The target is adenylate kinase from Chloroflexota.

Target sequence: MHQVILVLLGAPGAGKGTQAEALAAATGAAHVATGDLFRAEIAAGSELGITAKSFIDAGKLVPDEVTIAMIAERLARPDAAERVILDGFPRTAAQAEALDRAYAASGRRIEALLLEVDRDALVARLTGRRVCPSCGRSYHVTNRPPRAEGRCDACDAALITRTDDAPETVAARLENQLGALETVVALYRDSGRLGVVSGSGGIDEIRERLATAATAVGLTPR

Starting minibinder: QKNYKAFAYLIPFDGEEVFLILLLDEDGNVYMMKDGIIYSAAEAQKDDYIYRLWLELMIKFYE

Folding the sequences together gives this model.
């Protein structure tokens, strides 16, 4: 168990990025986050960054082949040769298949961990949101309350709940995101390469569970 | 009547958390909904603050 590519999966709001950073620090793994790659390539004005930005500015999704190319270039760097945590990739069956094809003969194992958060907890997080209609600042009634209840810290305007933030609307929209995630989860589950980690509880508790699961697939602390 | 796939995000931005919805239509066009207002890519580019949110939303889709 010398070389592992750990795929970290989770719904938006699951805390995946925070946990991936902590796990990378504990194991010495390279944390390869798709969002960070997009930001870096766009800021650098690289050929891939220019291509990605052209799709973004046209209001189009970036094609999978661009994302795959960014990941491949990043994984070719020496610091990603032994231990890697992939965060945000793969997101589609095509991307997962491309990863398998690239590394099937390399002696590197690809293992996935799903950070699972209760659906009702995700809905509860999103439905506590309040917004300032004047400046657009966002608050959460429990997680990030305004200094004065119901009032914007900057504008003193009365905060509102938008109709799109109603629990029924949020739940329906979350179902679309969970469905997309399940396609990739099923791929790893069906090939026996999926571990599931509860995302319930405190940040430190989740970190410990994730570290234990990562150790079980060969990504041990250093 | 357009059918959209919707993807909800709570995005940290400039020390705040901003609730954004990515809307994807059947033709592959992306829109951003913020506070009930829907922005096309062209509309988002008219304002620097909105364009910065647009970029973060589009990137967040890949996280």
């Amino acid at each position: 168990m010398h070389q592992v590519i750990l795929v970290l999966l989770g719904a938006p709001g699951a805390g995946k990025g925070t946990q991936a950073e902590a796990l990378a620090a504990a194991t010495g793994a390279a944390h390869v986050a798709t969002g960070d790659l997009f930001r870096a390539e766009i800021a650098a004005g690289s050929e891939l960054g220019i291509t990605a930005k052209s799709f973004i500015d046209a209001g189009k999704l970036v094609p999978d082949e661009v994302t795959i190319a960014m990941i491949a270039e990043r994984l070719a760097r020496p610091d990603a040769a032994e231990r890697v945590i992939l965060d945000g990739f793969p997101r589609t069956a095509a991307q997962a298949e491309a990863l398998d094809r690239a590394y099937a003969a390399s002696g590197r194992r690809i293992e996935a961990l799903l950070l699972e958060v209760d659906r009702d907890a995700l809905v509860a997080r999103l439905t506590g949101r309040r917004v300032c209609p004047s400046c657009g600042r966002s608050y959460h009634v429990t997680n990030r309350p305004p200094r004065a209840e119901g009032r914007c810290d900057a504008c003193d305007a009365a905060l509102i709940t938008r109709t799109d933030d109603a629990p029924e609307t949020v739940a329906a929209r979350l179902e679309n995101q969970l469905g997309a995630l399940e396609t990739v989860v099923a791929l790893y589950r069906d090939s026996g390469r999926l571990g599931v980690v509860s995302g319930s509880g405190g940040i430190d508790e989740i970190r410990e569970r994730l570290a234990t699961a990562a150790t079980a697939v060969g990504l041990t602390p250093r | 009547q357009k059918n959209y796939k919707a993807f909800a995000y709570l995005i940290p931005f400039d020390g705040e958390e901003v609730f954004l919805i990515l809307l994807l239509d059947e033709d592959g066009n992306v829109y951003m909904m913020k506070d009930g207002i829907i922005y096309s890519a062209a509309e988002a580019q008219k304002d620097d603050y909105i364009y910065r949110l647009w970029l973060e939303l589009m990137i967040k889709f890949y996280e």

All structures and binding effects described here come from prediction, not from measurements at the bench.

## Design 1

Glu17Thr/Ile21Tyr/Gly28Gln changes the binder's sheet. Glu17 hydrogen-bonds through its backbone to the target's Ser138, Ile21 rests against its Arg173, and Gly28 skims its Gly59 to Leu61. The prediction is essentially level, so the starting sequence remains the working design. Tyr21 adds a hydrogen bond to the target's Asp164 backbone while Thr17 loses the Ser138 bond, perhaps an even trade.

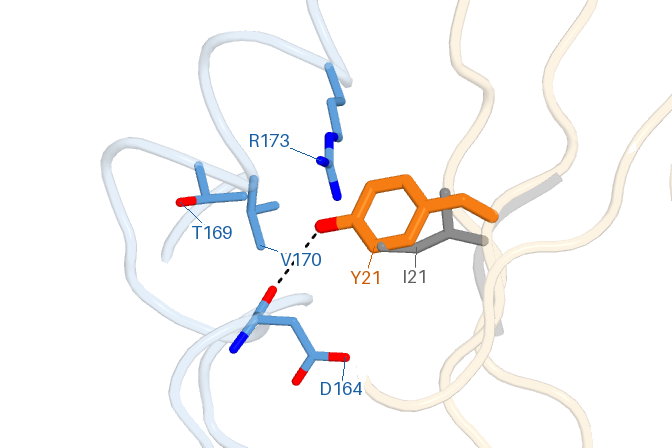
Ile21Tyr near the target's Asp164 and Arg173, with the old side chain gray, the new one orange and target residues blue. These views use one predicted model apiece and draw its polar contacts as dashes; the description keeps to bonds found in a majority of the models.

## Design 2

In Glu16Lys/Tyr62Leu/Glu63Lys, the outgoing Glu16 touches the target's Arg144, Tyr62 lies against its Phe38 and Val62, and Glu63 pairs with its Arg39. This design comes out far behind in the prediction. Neither lysine finds a steady partner, and Leu62 loses a hydrogen bond to the target's Val62 backbone. Placing positive charges near arginines probably contributes.

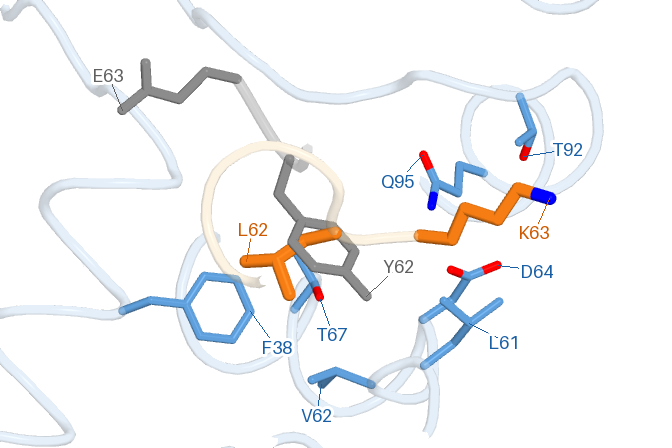
Tyr62Leu and Glu63Lys with the target's Phe38, Leu61 and Val62.

## Design 3

Next comes Ala6Gly/Glu17Lys/Tyr62Asn. Ala6 touches the target's Arg173, Glu17 its Ser138, and Tyr62 its Phe38 and Val62. The modelled interface deteriorates. Asn62 keeps tyrosine's contacts, Gly6 trades Arg173 for a backbone bond to the target's Asn176, and Lys17 disengages. Nearby contacts with the target's Arg129 and Arg144 also go, so the cost may lie in the sheet.

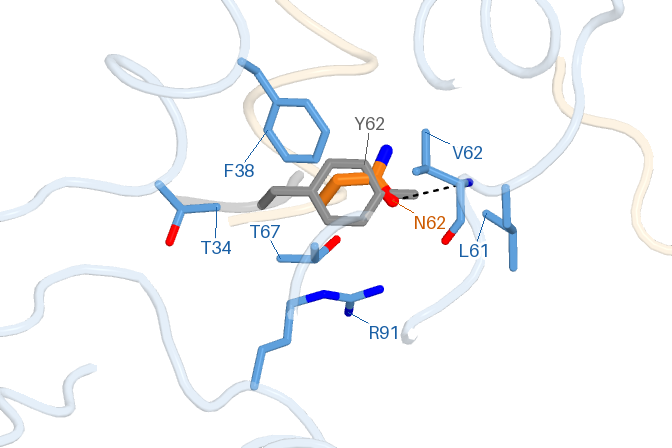
Tyr62Asn among the target's Thr34, Phe38 and Val62.

## Design 4

Tyr9Met replaces a first-strand residue that only brushes the target's Pro12 and Gln177. The computed effect is neutral, and the change is not kept. Met9 has no steady contact, suggesting that this side chain contributes little here.

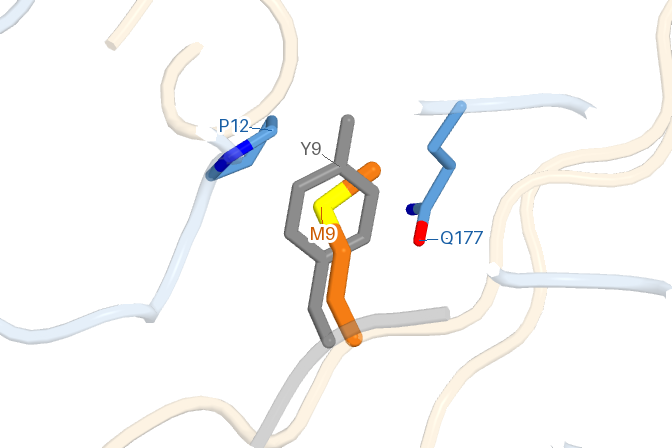
Tyr9Met beside the target's Pro12 and Gln177.

## Design 5

Ala8Gly/Ile59Leu/Tyr62Gly alters Ala8, whose backbone bonds to the target's Gln177, and two residues of the second helix that share its Phe38. The combination is computed to be unfavorable. Gly8 keeps its bond, but Leu59 loses the target's Gly35, and Gly62 gives up Phe38 and Val62 for a backbone bond to Thr34. Leaving that hydrophobic patch less covered is a likely cost.

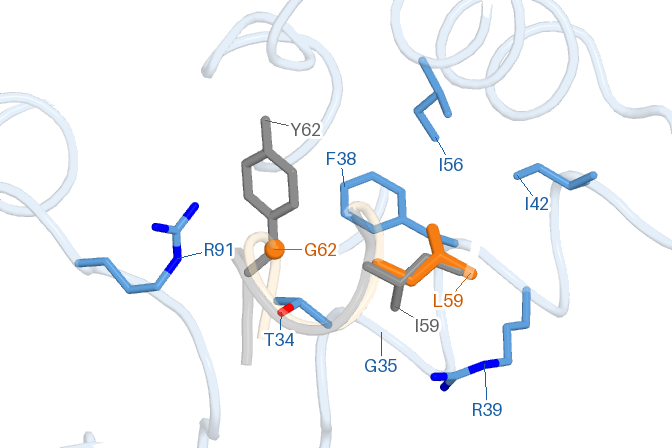
Tyr62Gly and Ile59Leu around the target's Gly35, Phe38 and Arg39.

## Design 6

Val30Tyr enlarges a third-strand residue that sits against the target's Gly59 to Leu61, bonding backbone to backbone with Gly59. It comes out behind in the prediction. Tyrosine keeps all these contacts, so they do not explain the result; valine may simply fit the space better.

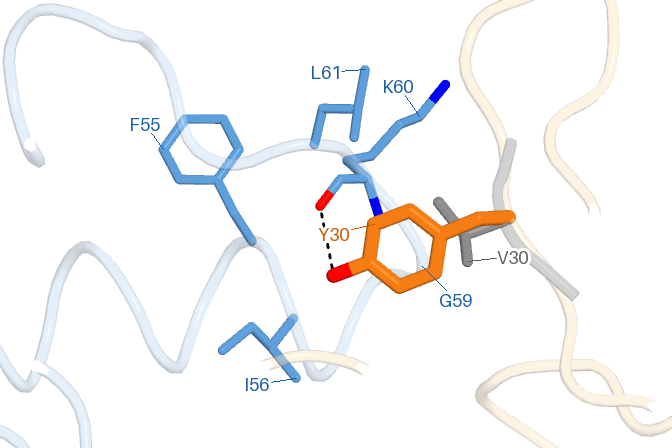
Val30Tyr against the target's Gly59, Lys60 and Leu61.

## Design 7

Glu63Phe changes the binder's last residue, which touches the target's Gly35 and forms a salt bridge with its Arg39. The modelled interface deteriorates. Phe63 spreads over the target's Thr34, Gly35, Phe38 and Thr67, but the bridge disappears and the binder's Tyr62 loses Phe38. The new ring may be displacing its neighbor.

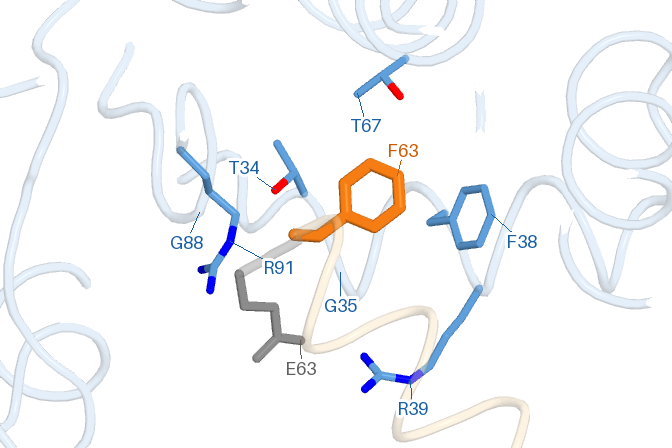
Glu63Phe near the target's Thr34, Phe38 and Arg39.

## Design 8

Ala8Pro/Leu55Phe pairs changes at Ala8, backbone-bonded to the target's Gln177, and Leu55, which leans on its Ile56. The pair comes out ahead in the prediction and becomes the working design. Pro8 keeps the bond and nestles against the target's Arg173, Leu174 and Gln177, while Phe55 reaches Ile42 as well as Ile56. Either could help by burying more nonpolar surface.

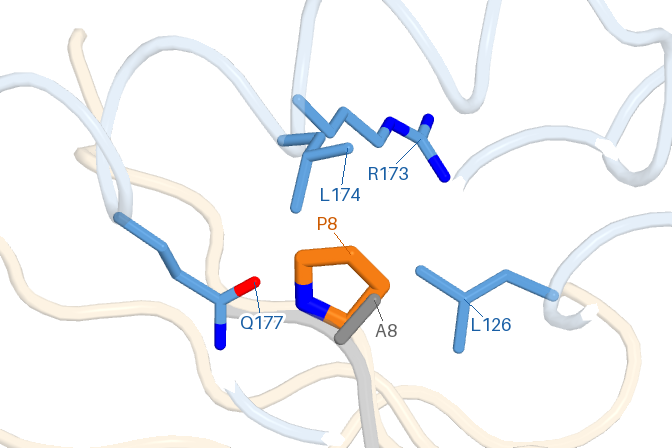
Ala8Pro with the target's Arg173, Leu174 and Gln177.

## Design 9

In Phe7Tyr/Met33Gln/Lys60Ala, Phe7 lies against the target's Gln177, Met33 grazes its Arg173, and the binder's Lys60 has no steady partner. The modelled interface improves, and all three are carried forward. Tyr7 extends to the target's Asn176, Gln33 comes near its Asp164, and Ala60 remains unengaged. Polar groups may suit this surface, and shedding a positive charge could help too, but the contributions cannot be separated.

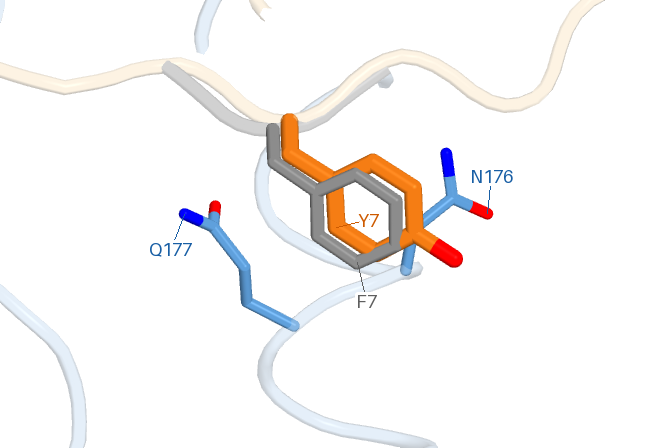
Phe7Tyr beside the target's Asn176 and Gln177.

## Design 10

Tyr62His changes only the ring that meets the target's Phe38 and Val62 and bonds to the Val62 backbone. It is computed to be favorable and joins the working design. His62 preserves those interactions and adds the target's Leu61, so the smaller polar ring probably seats better. The gain comes even though the binder's Glu63 loses its bridge to the target's Arg39.

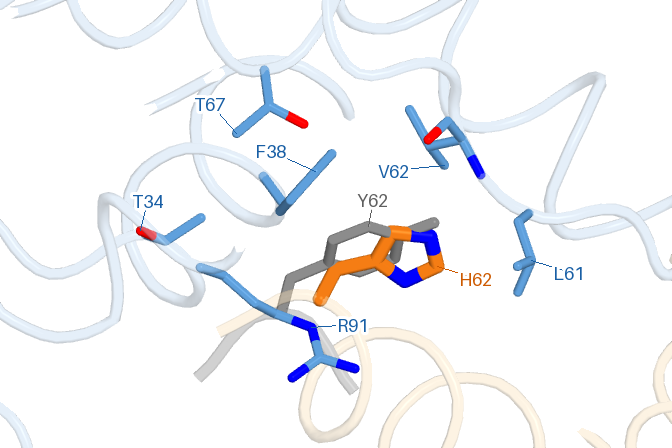
Tyr62His among the target's Phe38, Leu61 and Val62.

## Design 11

Asp35Leu/Phe61Lys replaces Asp35, now salt-bridged to the target's Arg129 and Arg162, and Phe61, which lies against its Leu61 and Arg91. The design falls behind in the prediction. Leu35 still touches Arg162 but cannot pair with either charge, and Lys61 retains only a backbone bond to Arg91. Both losses are plausible causes.

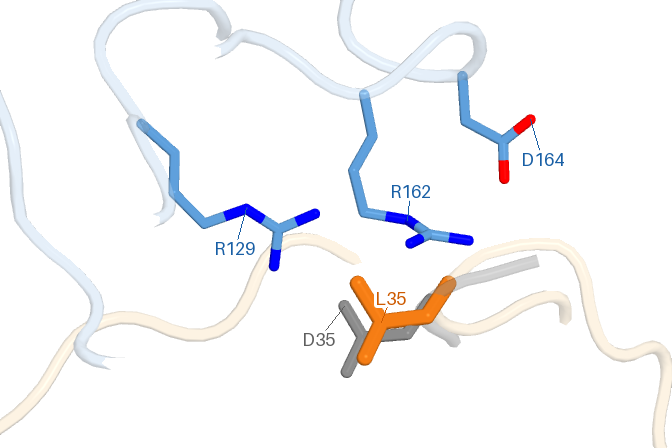
Asp35Leu near the target's Arg129 and Arg162.

## Design 12

Phe19His/Gln45Met/His62Tyr involves three sites. Phe19 covers the target's Asp164, Asp165 and Val170, Gln45 bonds to its Asp57 backbone, and His62 occupies the Phe38 patch. Together the changes are computed to be unfavorable. His19 shifts to the target's Leu126 and Arg129, Met45 loses the hydrogen bond, and Tyr62 drops the Leu61 contact. Undoing the histidine probably explains at least part of this.

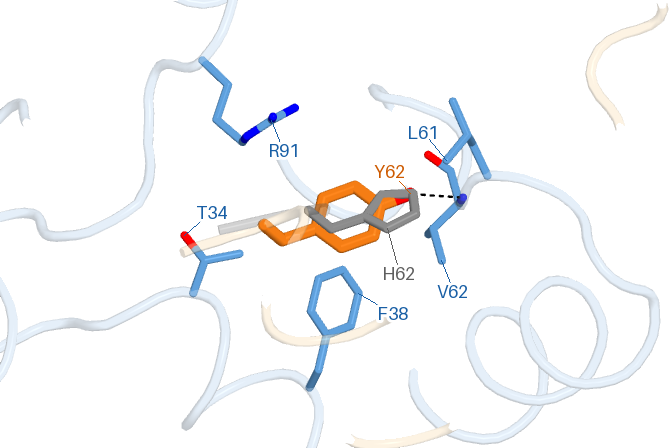
His62Tyr with the target's Phe38, Leu61 and Val62.

## Design 13

Glu56Ser/Glu63Asn replaces two acids: Glu56 pairs with the target's Arg39, and Glu63 touches its Gly35. The modelled interface deteriorates. Asn63 gains hydrogen bonds to the target's Thr34 and Gly35, but Ser56 hardly reaches Arg39. The new bonds may not make up for leaving that arginine without an acidic partner.

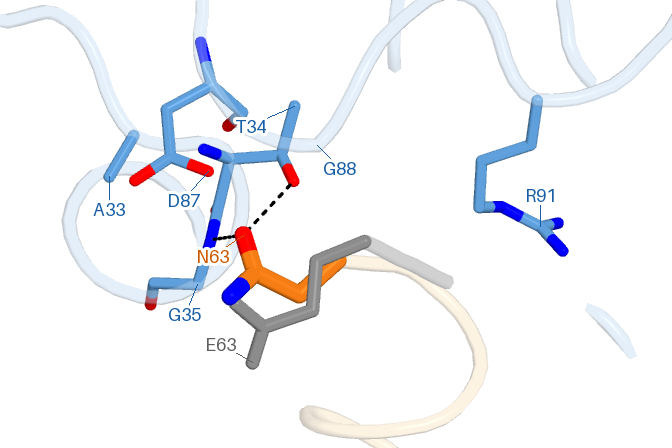
Glu63Asn beside the target's Thr34 and Gly35.

## Design 14

Ala6Thr/Pro8Glu revisits the first strand, where Ala6 meets the target's Arg173 and Asn176, and Pro8 its Arg173, Leu174 and Gln177. The prediction puts this design behind. Glu8 forms a salt bridge with Arg173 but loses the other two, Thr6 disengages, and the binder's Tyr7 and Tyr9 shed contacts. A close fit along the strand seems to matter more than one charge pair.

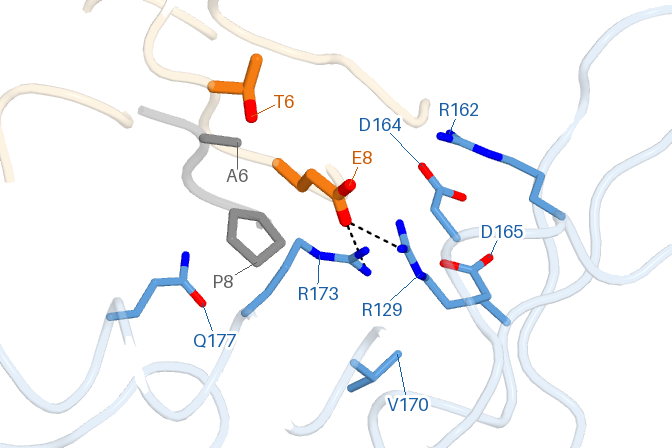
Pro8Glu and Ala6Thr near the target's Arg173 and Gln177.

## Design 15

With Glu16Pro/Phe61Leu, the outgoing Glu16 only grazes the target's Arg144, while Phe61 contacts its Leu61 and Arg91. The pair is computed to be unfavorable. Pro16 settles against Arg144, but the new leucine no longer packs against Arg91, and the binder's Leu24 and Val30 lose the target's Leu61. The aromatic ring may hold this cluster together.

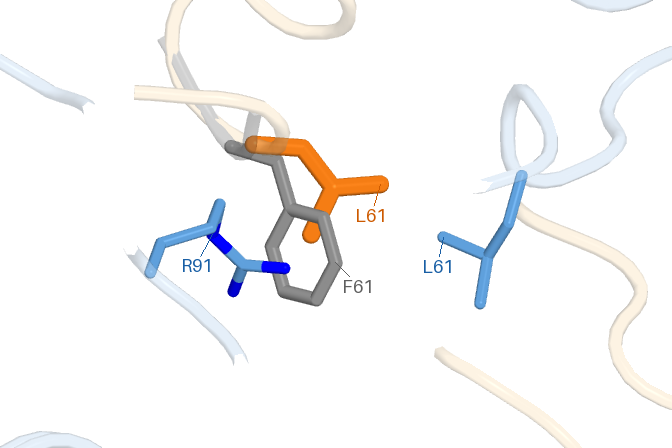
Phe61Leu between the target's Leu61 and Arg91.

## Design 16

Glu16Asp/Ala41Trp/Glu63Gln changes Glu16, close to the target's Arg144, Ala41, which skims its Ile56 to Gly59, and Glu63, against its Gly35. The modelled interface deteriorates. On the target, Asp16 bridges to Arg144, Trp41 meets Asp57, and Gln63 bonds to Gly35 and Arg91. However, the binder's Gln45 loses its bond to Asp57 and Phe55 its contact with Arg39. Crowding by tryptophan or the lost terminal acid could be responsible.

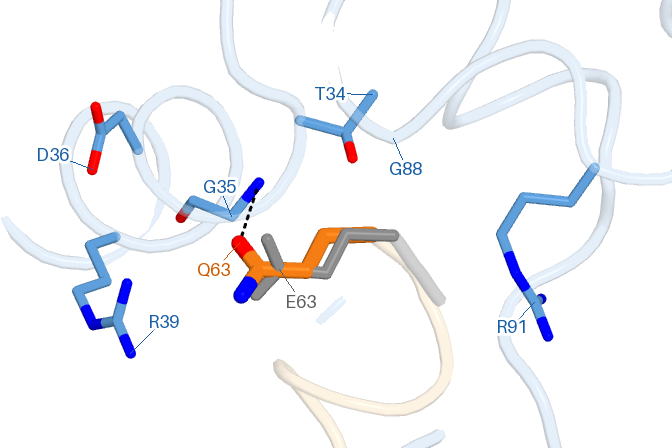
Glu63Gln with the target's Thr34, Gly35 and Arg91.

## What the predictions favor

The best overall is design 10, carrying Phe7Tyr/Ala8Pro/Met33Gln/Leu55Phe/Lys60Ala/Tyr62His. It comes out far ahead of the start in the prediction, with a confidently modelled interface.

Final sequence: QKNYKAYPYLIPFDGEEVFLILLLDEDGNVYMQKDGIIYSAAEAQKDDYIYRLWFELMIAFHE

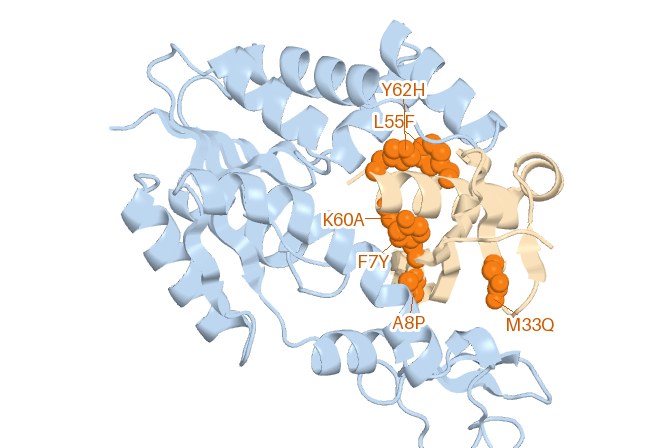
The final complex, with the target pale blue, the binder pale orange and side chains that differ from the start as orange spheres.

The predictions favor close-fitting rings and hydrophobic side chains along the binder's second helix: Phe55 against the target's Ile42 and Ile56, Ile59 against its Phe38, and Phe61 against its Leu61 and Arg91. At position 62, histidine is preferred to tyrosine, the only gain traced to a single change. In the sheet, compact Val30 suits the target's Gly59 loop, while Ala6, Tyr7 and Pro8 follow its helix from Arg173 to Gln177.

The target's arginines appear to want acidic partners, with Asp35 facing Arg129 and Arg162, and Glu56 facing Arg39. Glutamate is also favored at position 63, where every design replacing it falls behind, although its salt bridge is not always present. The predictions argue against lysines near these arginines, bulk at position 30, and new contacts gained at the expense of neighboring ones. Most of these preferences rest on combined changes, so they are firmer as a pattern than residue by residue.